# Nanobody designs against an Aeromicrobium Asp23/Gls24 family protein

The target is an Asp23/Gls24 family envelope stress response protein from Aeromicrobium, possibly a single domain of it.

Target sequence: MDPGRRAVETREAGYVRVGERLVGAEGVQHVVLEVVRHGSDGVTLLLGRLHGDEVRELLRRELGPDEPVRVRVDVGPTT

Starting nanobody, numbered sequentially along the chain: QVQLQESGGGLVQAGGSLRLSCAASERSDSIKIVGWFRQGPGKEREFAAAIDLNLGLKYYADSVKGRFTISRDNDKNTVYLQMNSLKPDDTAVYYCAAALLSNHALVRPESLYNYWGQGTQVTVSS

Structure prediction before any mutation:
């Protein structure tokens, strides 16, 4: 068992999808609620800051299409 | 055509608990978000809680955080609002509402919601 380990990959912001969880400082997670793509100008993400399954705060981030983000990959949000 | 029916309201002493239910009249795979709103005496109707049925994400008004829990029963198309540590200020008519669009930036405004129940009275005595 590996209770402290989480499967995380670095991904370009242009490839994030609704329902994925982004991992930031100190393990703070945000769920991707909306993605608006601007082609070569990047993406606008609506994010929900998570505490368990509760969304505590909404924020929008504008990111370049190649901007790296850390994404949890050990959850299966798309089934 | 979706019809929503709230139940579980009533009179309760301060510090007590109630569980409200919101049942849809038919299968509801088109419903994306269910919300609870409340309107107290002399007040405007306000958002209390919502659940996104696709992602299971939950939203709460600051005034109810830590005391209310929204949940669902997938088998019965029923959404619940568990209300604990009730205060006289929680006295209100509680409305269940259903939205057909997933718009998480707008879960709090009433304009997201397409169908509304008739409301159930919750009265918290001191």
């Amino acid at each position: 068992m590996d209770p402290g380990r989480r499967a995380v990959e670095t991904r370009e912001a242009g490839y994030v999808r609704v329902g994925e969880r982004l991992v930031g400082a100190e393990g703070v997670q945000h769920v991707v609620l909306e993605v608006v793509r601007h082609g070569s100008d990047g993406v606008t993400l609506l994010l929900g800051r998570l505490h368990g399954d509760e969304v505590r705060e909404l924020l929008r981030r504008e990111l370049g299409p190649d901007e790296p983000v850390r994404v949890r990959v050990d959850v299966g949000p798309t089934t | 055509q979706v019809q929503l029916q709230e139940s579980g309201g009533g009179l309760v002493q301060a510090g007590g608990s109630l569980r409200l239910s919101c049942a849809a009249s038919e299968r509801s795979d088109s419903i994306k978000i269910v919300g609870w709103f409340r309107q107290g005496p002399g007040k405007e109707r306000e958002f209390a809680a919502a659940i996104d049925l696709n992602l299971g994400l939950k939203y709460y008004a600051d005034s109810v955080k830590g005391r209310f829990t929204i949940s669902r029963d997938n088998d019965k198309n029923t959404v619940y609002l568990q209300m604990n540590s009730l205060k006289p200020d929680d006295t209100a008519v509680y409305y269940c509402a259903a939205a057909l669009l997933s718009n998480h930036a707008l879960v709090r405004p009433e304009s997201l919601y397409n169908y509304w129940g008739q409301g159930t009275q919750v009265t918290v005595s001191s």

All structures and effects on binding come from computational prediction, and none is measured.

## Design 1

The first replacements in the nanobody are leucine 57 to tryptophan and lysine 58 to leucine, both in CDR2. They are predicted to hurt binding severely. In the starting design, Leu57 rests against target Val31 and Val55, while Lys58 forms a salt bridge with target Asp53 and backbone hydrogen bonds with Asp53 and Val55. The variant cannot be placed reliably, so added bulk and lost charge are only possible causes.

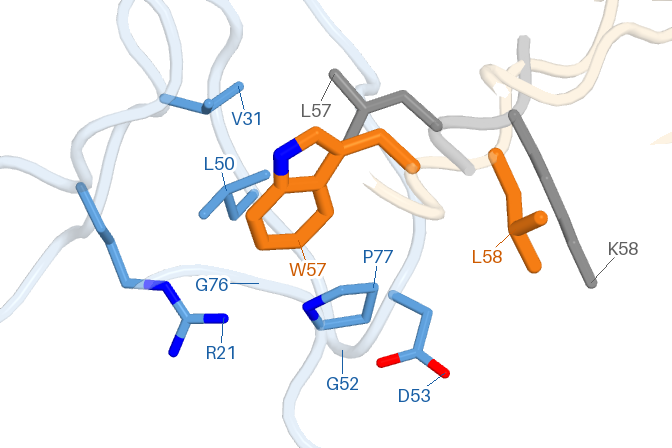
Leucine 57 to tryptophan and lysine 58 to leucine near target Val31, Leu50 and Asp53, with old side chains gray, new ones orange and target residues blue. Here and below, any dashes link polar atoms that lie close in one sampled model; some don't hold up in repeat predictions, and the text doesn't count them.

## Design 2

Between the starting design and a variant with lysine 58 to proline and histidine 104 to threonine, the former is by far the better predicted binder. The variant has no dependable bound structure. Proline lacks an amide hydrogen, which could disrupt the backbone pairing at position 58. In CDR3, threonine offers less surface than the His104 ring that lies against target Leu33.

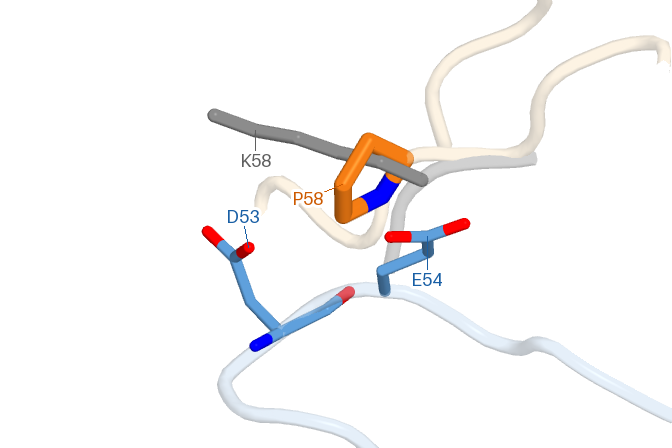
Lysine 58 to proline, overlaid on the earlier pose, beside target Asp53 and Glu54.

## Design 3

For glycine 56 to leucine with tyrosine 59 to isoleucine, the affinity prediction is a steep decline from the starting design. Both sites are in CDR2, where Gly56 grazes target Asp53 and Tyr59 covers target Val55. The variant's placement is uncertain. The loop may need glycine's backbone freedom, the broad tyrosine side chain, or both.

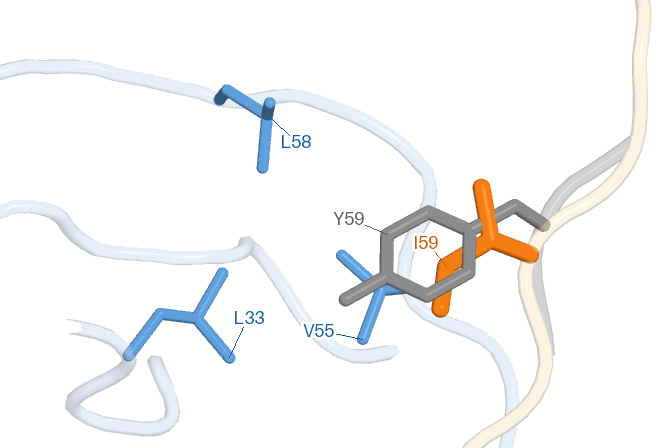
Tyrosine 59 to isoleucine near target Leu33, Val55 and Leu58.

## Design 4

Leucine 57 to glycine with histidine 104 to phenylalanine is predicted to reduce affinity sharply relative to the starting design. No trustworthy complex emerges. Glycine removes the side chain that meets target Val31 and Val55. Phenylalanine keeps a ring for target Leu33 but lacks histidine's polar nitrogens, and its own effect cannot be separated.

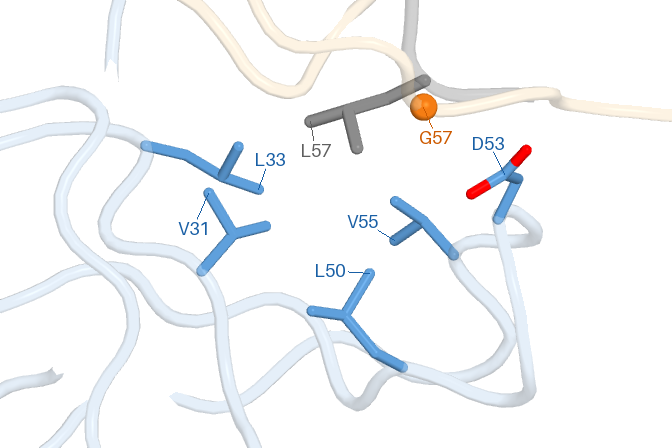
Leucine 57 to glycine near target Val31, Leu50 and Val55.

## Design 5

The computed outcome for glycine 56 to serine with leucine 57 to tyrosine is a large loss against the starting design. The new contacts cannot be assigned with confidence. Serine may restrict the loop beside target Asp53, and tyrosine may be too large for the space leucine occupies at target Val31 and Val55.

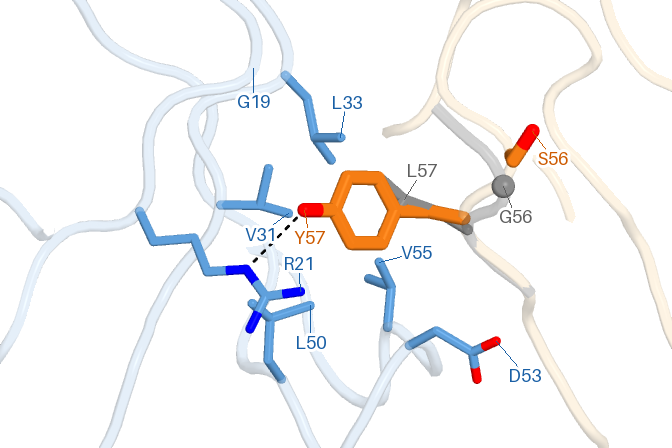
Glycine 56 to serine and leucine 57 to tyrosine near target Val31, Asp53 and Val55.

## Design 6

Compared with the starting design, the binder carrying leucine 57 to lysine and tyrosine 59 to asparagine shows a major loss of predicted affinity. Both original residues contact target Val55, and the variant's binding mode is unresolved. Charged and small polar side chains are probably poor partners for this hydrophobic surface.

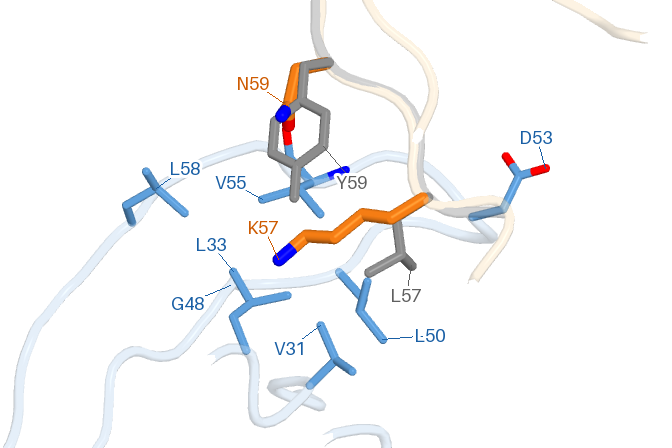
Leucine 57 to lysine and tyrosine 59 to asparagine, overlaid on the earlier pose, near target Val31, Val55 and Leu58.

## Design 7

The next pair is serine 28 to threonine in CDR1 and proline 109 to serine in CDR3. Together they are predicted to help binding relative to the starting design. Neither position touches the target consistently, before or after. Framework Lys65 comes close to target Arg56, an approach of like charges, so the contacts do not explain the gain. Both replacements are kept in what becomes the best design so far.

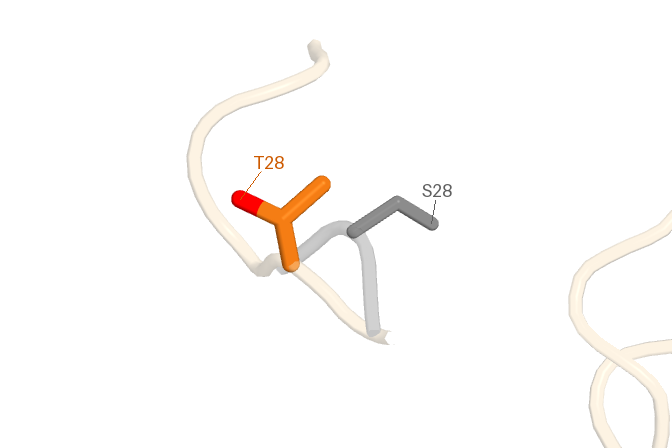
Serine 28 to threonine, with no target residue near enough to be drawn.

## Design 8

Of the best design so far and a variant with leucine 57 to valine and arginine 108 to methionine, the variant is the better predicted binder. Val57 keeps the contact with target Val55, though not with Val31 in this model. In CDR3, Met108 gives up arginine's slight contact with target Val55, and nanobody Leu55 no longer sits firmly against target Gly19.

Valine's compact hydrophobic side chain may suit the site, but the reduced contacts do not account for the improvement, and neither replacement is isolated. Both are carried forward.

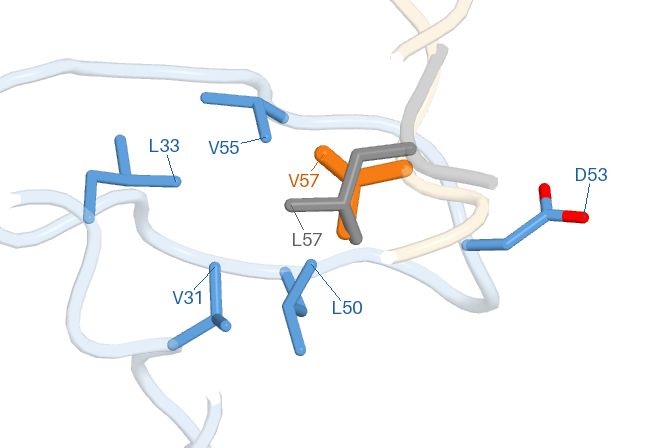
Leucine 57 to valine near target Val31, Leu50 and Val55.

## Design 9

For leucine 101 to arginine with alanine 105 to proline, both in CDR3, the affinity prediction is an improvement over the best design so far. Ala105 only skims target Leu46, Leu58 and Arg60, whereas Pro105 settles against the two leucines. Its ring plausibly adds hydrophobic contact and stiffens the loop. Position 101 makes no lasting target contact with either side chain, although an indirect contribution is possible. Both replacements are retained.

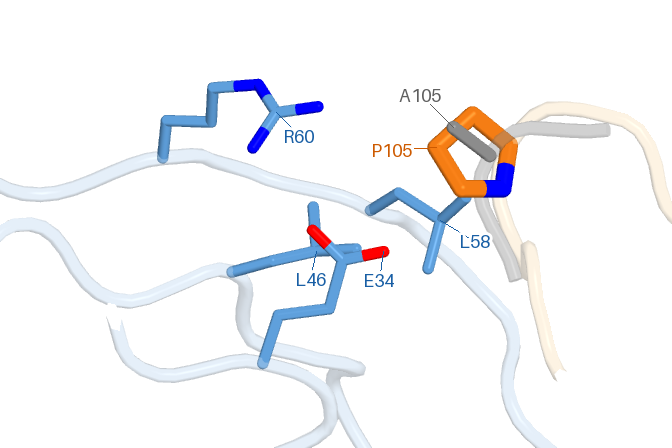
Alanine 105 to proline near target Leu46, Leu58 and Arg60.

## Design 10

Leucine 55 to phenylalanine with tyrosine 59 to phenylalanine is predicted to reduce affinity greatly relative to the best design so far. Leu55 in CDR2 lightly touches target Val18, Gly19, Val32 and Leu33, while Phe55 presses against Val18 and Gly19. Phe59 still covers target Val55 but lacks the hydroxyl. These contacts leave the loss unexplained, and closer packing alone is not enough to improve the prediction.

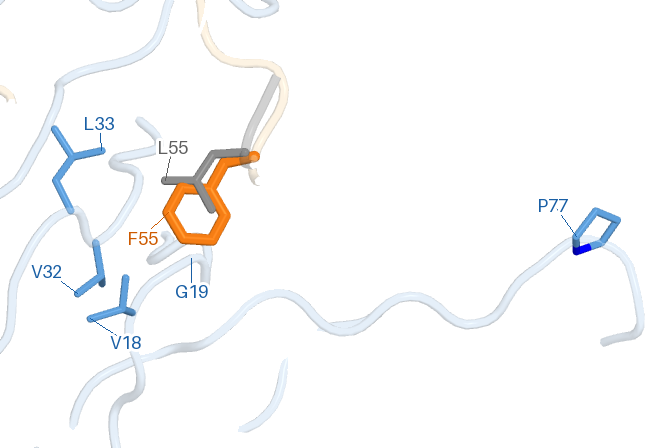
Leucine 55 to phenylalanine near target Val18, Gly19, Val32 and Leu33.

## Design 11

The modelled outcome for lysine 58 to arginine with tyrosine 59 to isoleucine is a large loss against the best design so far. Arg58 preserves the backbone hydrogen bonds and the salt bridge but loses lysine's packing against target Asp53. Ile59 hardly reaches target Val55. Isoleucine also appears here in design 3, which suggests that it substitutes poorly for tyrosine, though it is never tested alone.

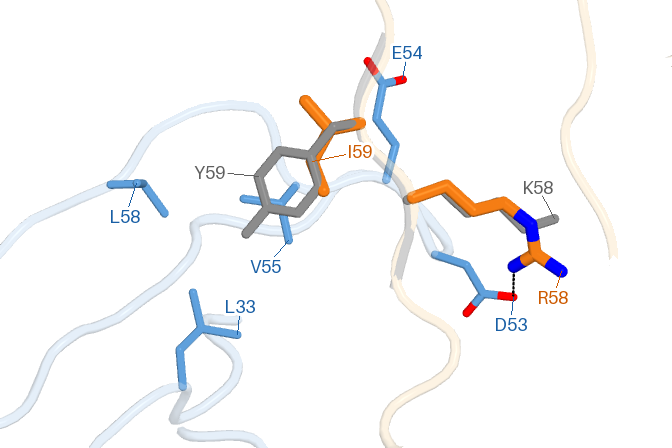
Lysine 58 to arginine and tyrosine 59 to isoleucine near target Asp53, Glu54 and Val55.

## Design 12

In comparison with the best design so far, the binder carrying leucine 55 to aspartate and glycine 56 to alanine shows a steep drop in predicted affinity. Its position on the target is uncertain. Aspartate would bring a charge to the largely nonpolar patch around target Val18 and Leu33, and even alanine may restrict the backbone at position 56.

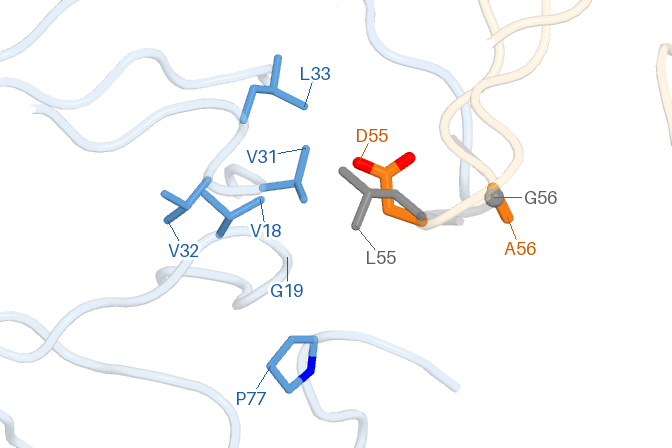
Leucine 55 to aspartate and glycine 56 to alanine, overlaid on the earlier pose, near target Val18, Gly19 and Leu33.

## Design 13

This design combines lysine 58 to valine with proline 105 to threonine. Predicted binding is essentially unchanged from the best design so far. Val58 loses the salt bridge but keeps the backbone hydrogen bonds to target Asp53 and Val55, and it lies against Asp53 and Glu54. Thr105 contacts target Leu46 but no longer Leu58. The backbone pairing therefore seems more important than the charge, perhaps helped by valine's preference for an extended strand. The pair is not adopted.

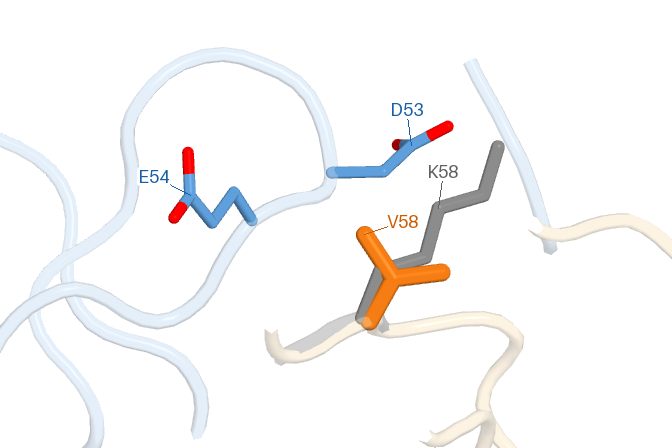
Lysine 58 to valine beside target Asp53 and Glu54.

## Design 14

Between the best design so far and a variant with histidine 104 to asparagine and proline 105 to leucine, the former is predicted to bind much better. Asn104 still meets target Leu33, while Leu105 keeps target Leu46 and loses Leu58. Thr105 loses that contact too in design 13 without a net penalty, so it is unlikely to be the whole explanation. Removing the histidine ring or adding leucine's bulk may also matter.

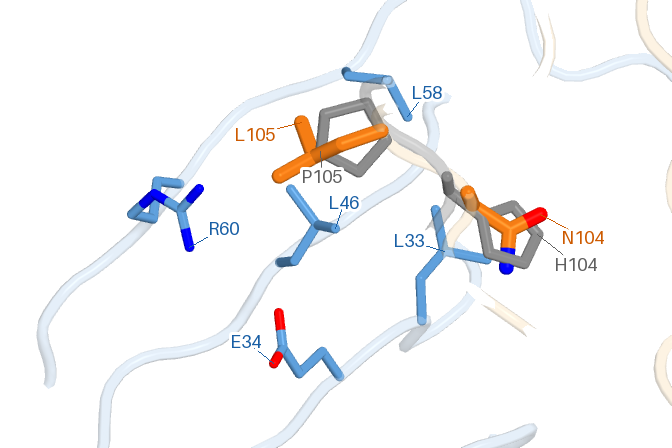
Histidine 104 to asparagine and proline 105 to leucine near target Leu33, Leu46 and Leu58.

## Design 15

For tyrosine 59 to phenylalanine with serine 102 to arginine, the affinity prediction is a decline from the best design so far. Phe59 maintains the contact with target Val55, and CDR3 position 102 has no persistent target contact in either form. The contacts reveal no cause. Designs 10 and 15 share Phe59, hinting at a role for the tyrosine hydroxyl without establishing one.

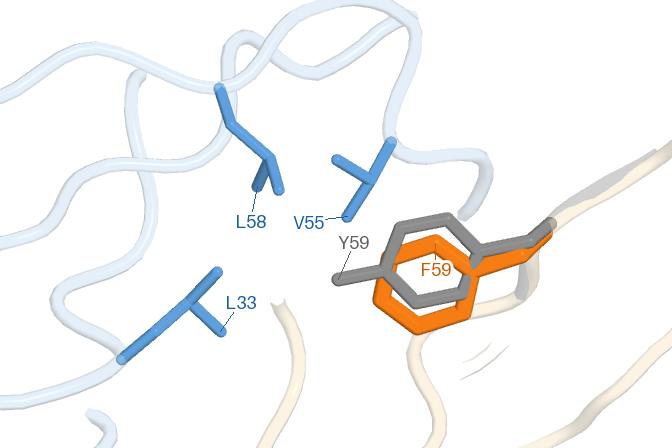
Tyrosine 59 to phenylalanine near target Leu33, Val55 and Leu58.

## Design 16

Glycine 56 to tyrosine with valine 57 to tyrosine is predicted to weaken binding greatly relative to the best design so far. In that design, Val57 now touches both target Val31 and Val55. Tyr57 keeps these, adds target Leu50 and Asp53, and hydrogen bonds to target Arg21. Tyr56 brushes target Thr79 as well as the Asp53 that glycine grazes. A loss despite broader contact may reflect strain in CDR2, consistent with the other designs that replace Gly56 or put an aromatic residue at 57.

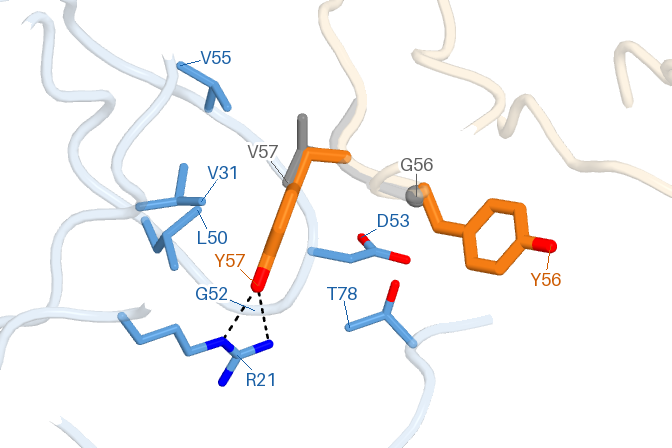
Glycine 56 to tyrosine and valine 57 to tyrosine near target Arg21, Val31, Leu50 and Asp53.

## Design 17

The computed outcome for leucine 55 to phenylalanine with proline 105 to leucine is a loss against the best design so far. Phe55 again turns a light touch into firm contact with target Val18 and Gly19, and Leu105 reaches target Leu46 but not Leu58. Nanobody Val57 gains target Leu50, while Lys58 loses its salt bridge with target Asp53. The larger side chains may shift the binder unfavorably, but their effects cannot be separated.

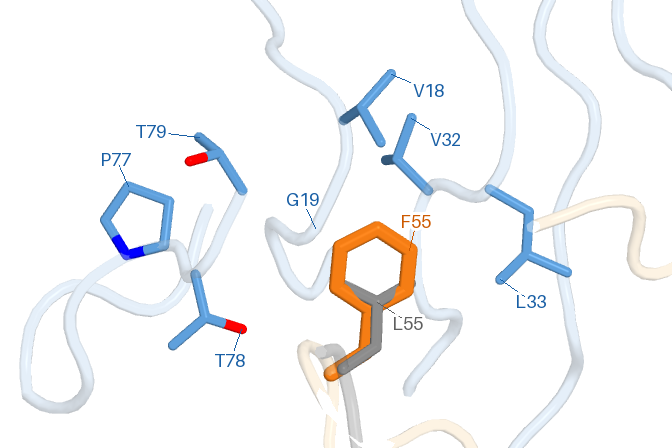
Leucine 55 to phenylalanine near target Val18, Gly19, Val32 and Leu33.

## The final design and what the predictions favor

Design 9 is the best overall, with a confidently modelled interface and far better predicted binding than the start. It carries Thr28, Val57, Arg101, Pro105, Met108 and Ser109.

Final sequence: QVQLQESGGGLVQAGGSLRLSCAASERTDSIKIVGWFRQGPGKEREFAAAIDLNLGVKYYADSVKGRFTISRDNDKNTVYLQMNSLKPDDTAVYYCAAALRSNHPLVMSESLYNYWGQGTQVTVSS

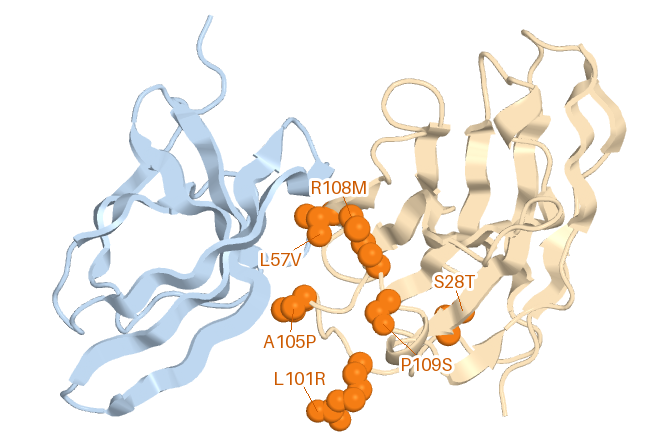
The final complex, with the target pale blue, the nanobody pale orange and side chains that differ from the start as orange spheres.

The predictions favor a CDR2 whose backbone at position 58 pairs with target Asp53 and Val55. Lysine there adds a salt bridge to Asp53, although valine is tolerated alongside Thr105. Position 57 favors a compact aliphatic side chain against target Val31 and Val55, and position 59 favors tyrosine over Val55. In the framework, Tyr60 lies against target Glu54 and Lys65 forms a salt bridge with it, though neither position is varied.

In CDR3, the favored residues are histidine at 104 against target Leu33 and proline at 105 against target Leu46 and Leu58.

Because replacements always come in pairs, the warnings apply to combinations. Predicted binding falls in every design that replaces the nanobody's Leu55, Gly56, Tyr59 or His104. It also falls in those with an aromatic residue, glycine or lysine at 57, leucine, proline or arginine at 58, or leucine at 105. Overall, the predictions favor preserved backbone pairing and modestly sized side chains at 57 and 105 over bulkier ones that reach more of the target.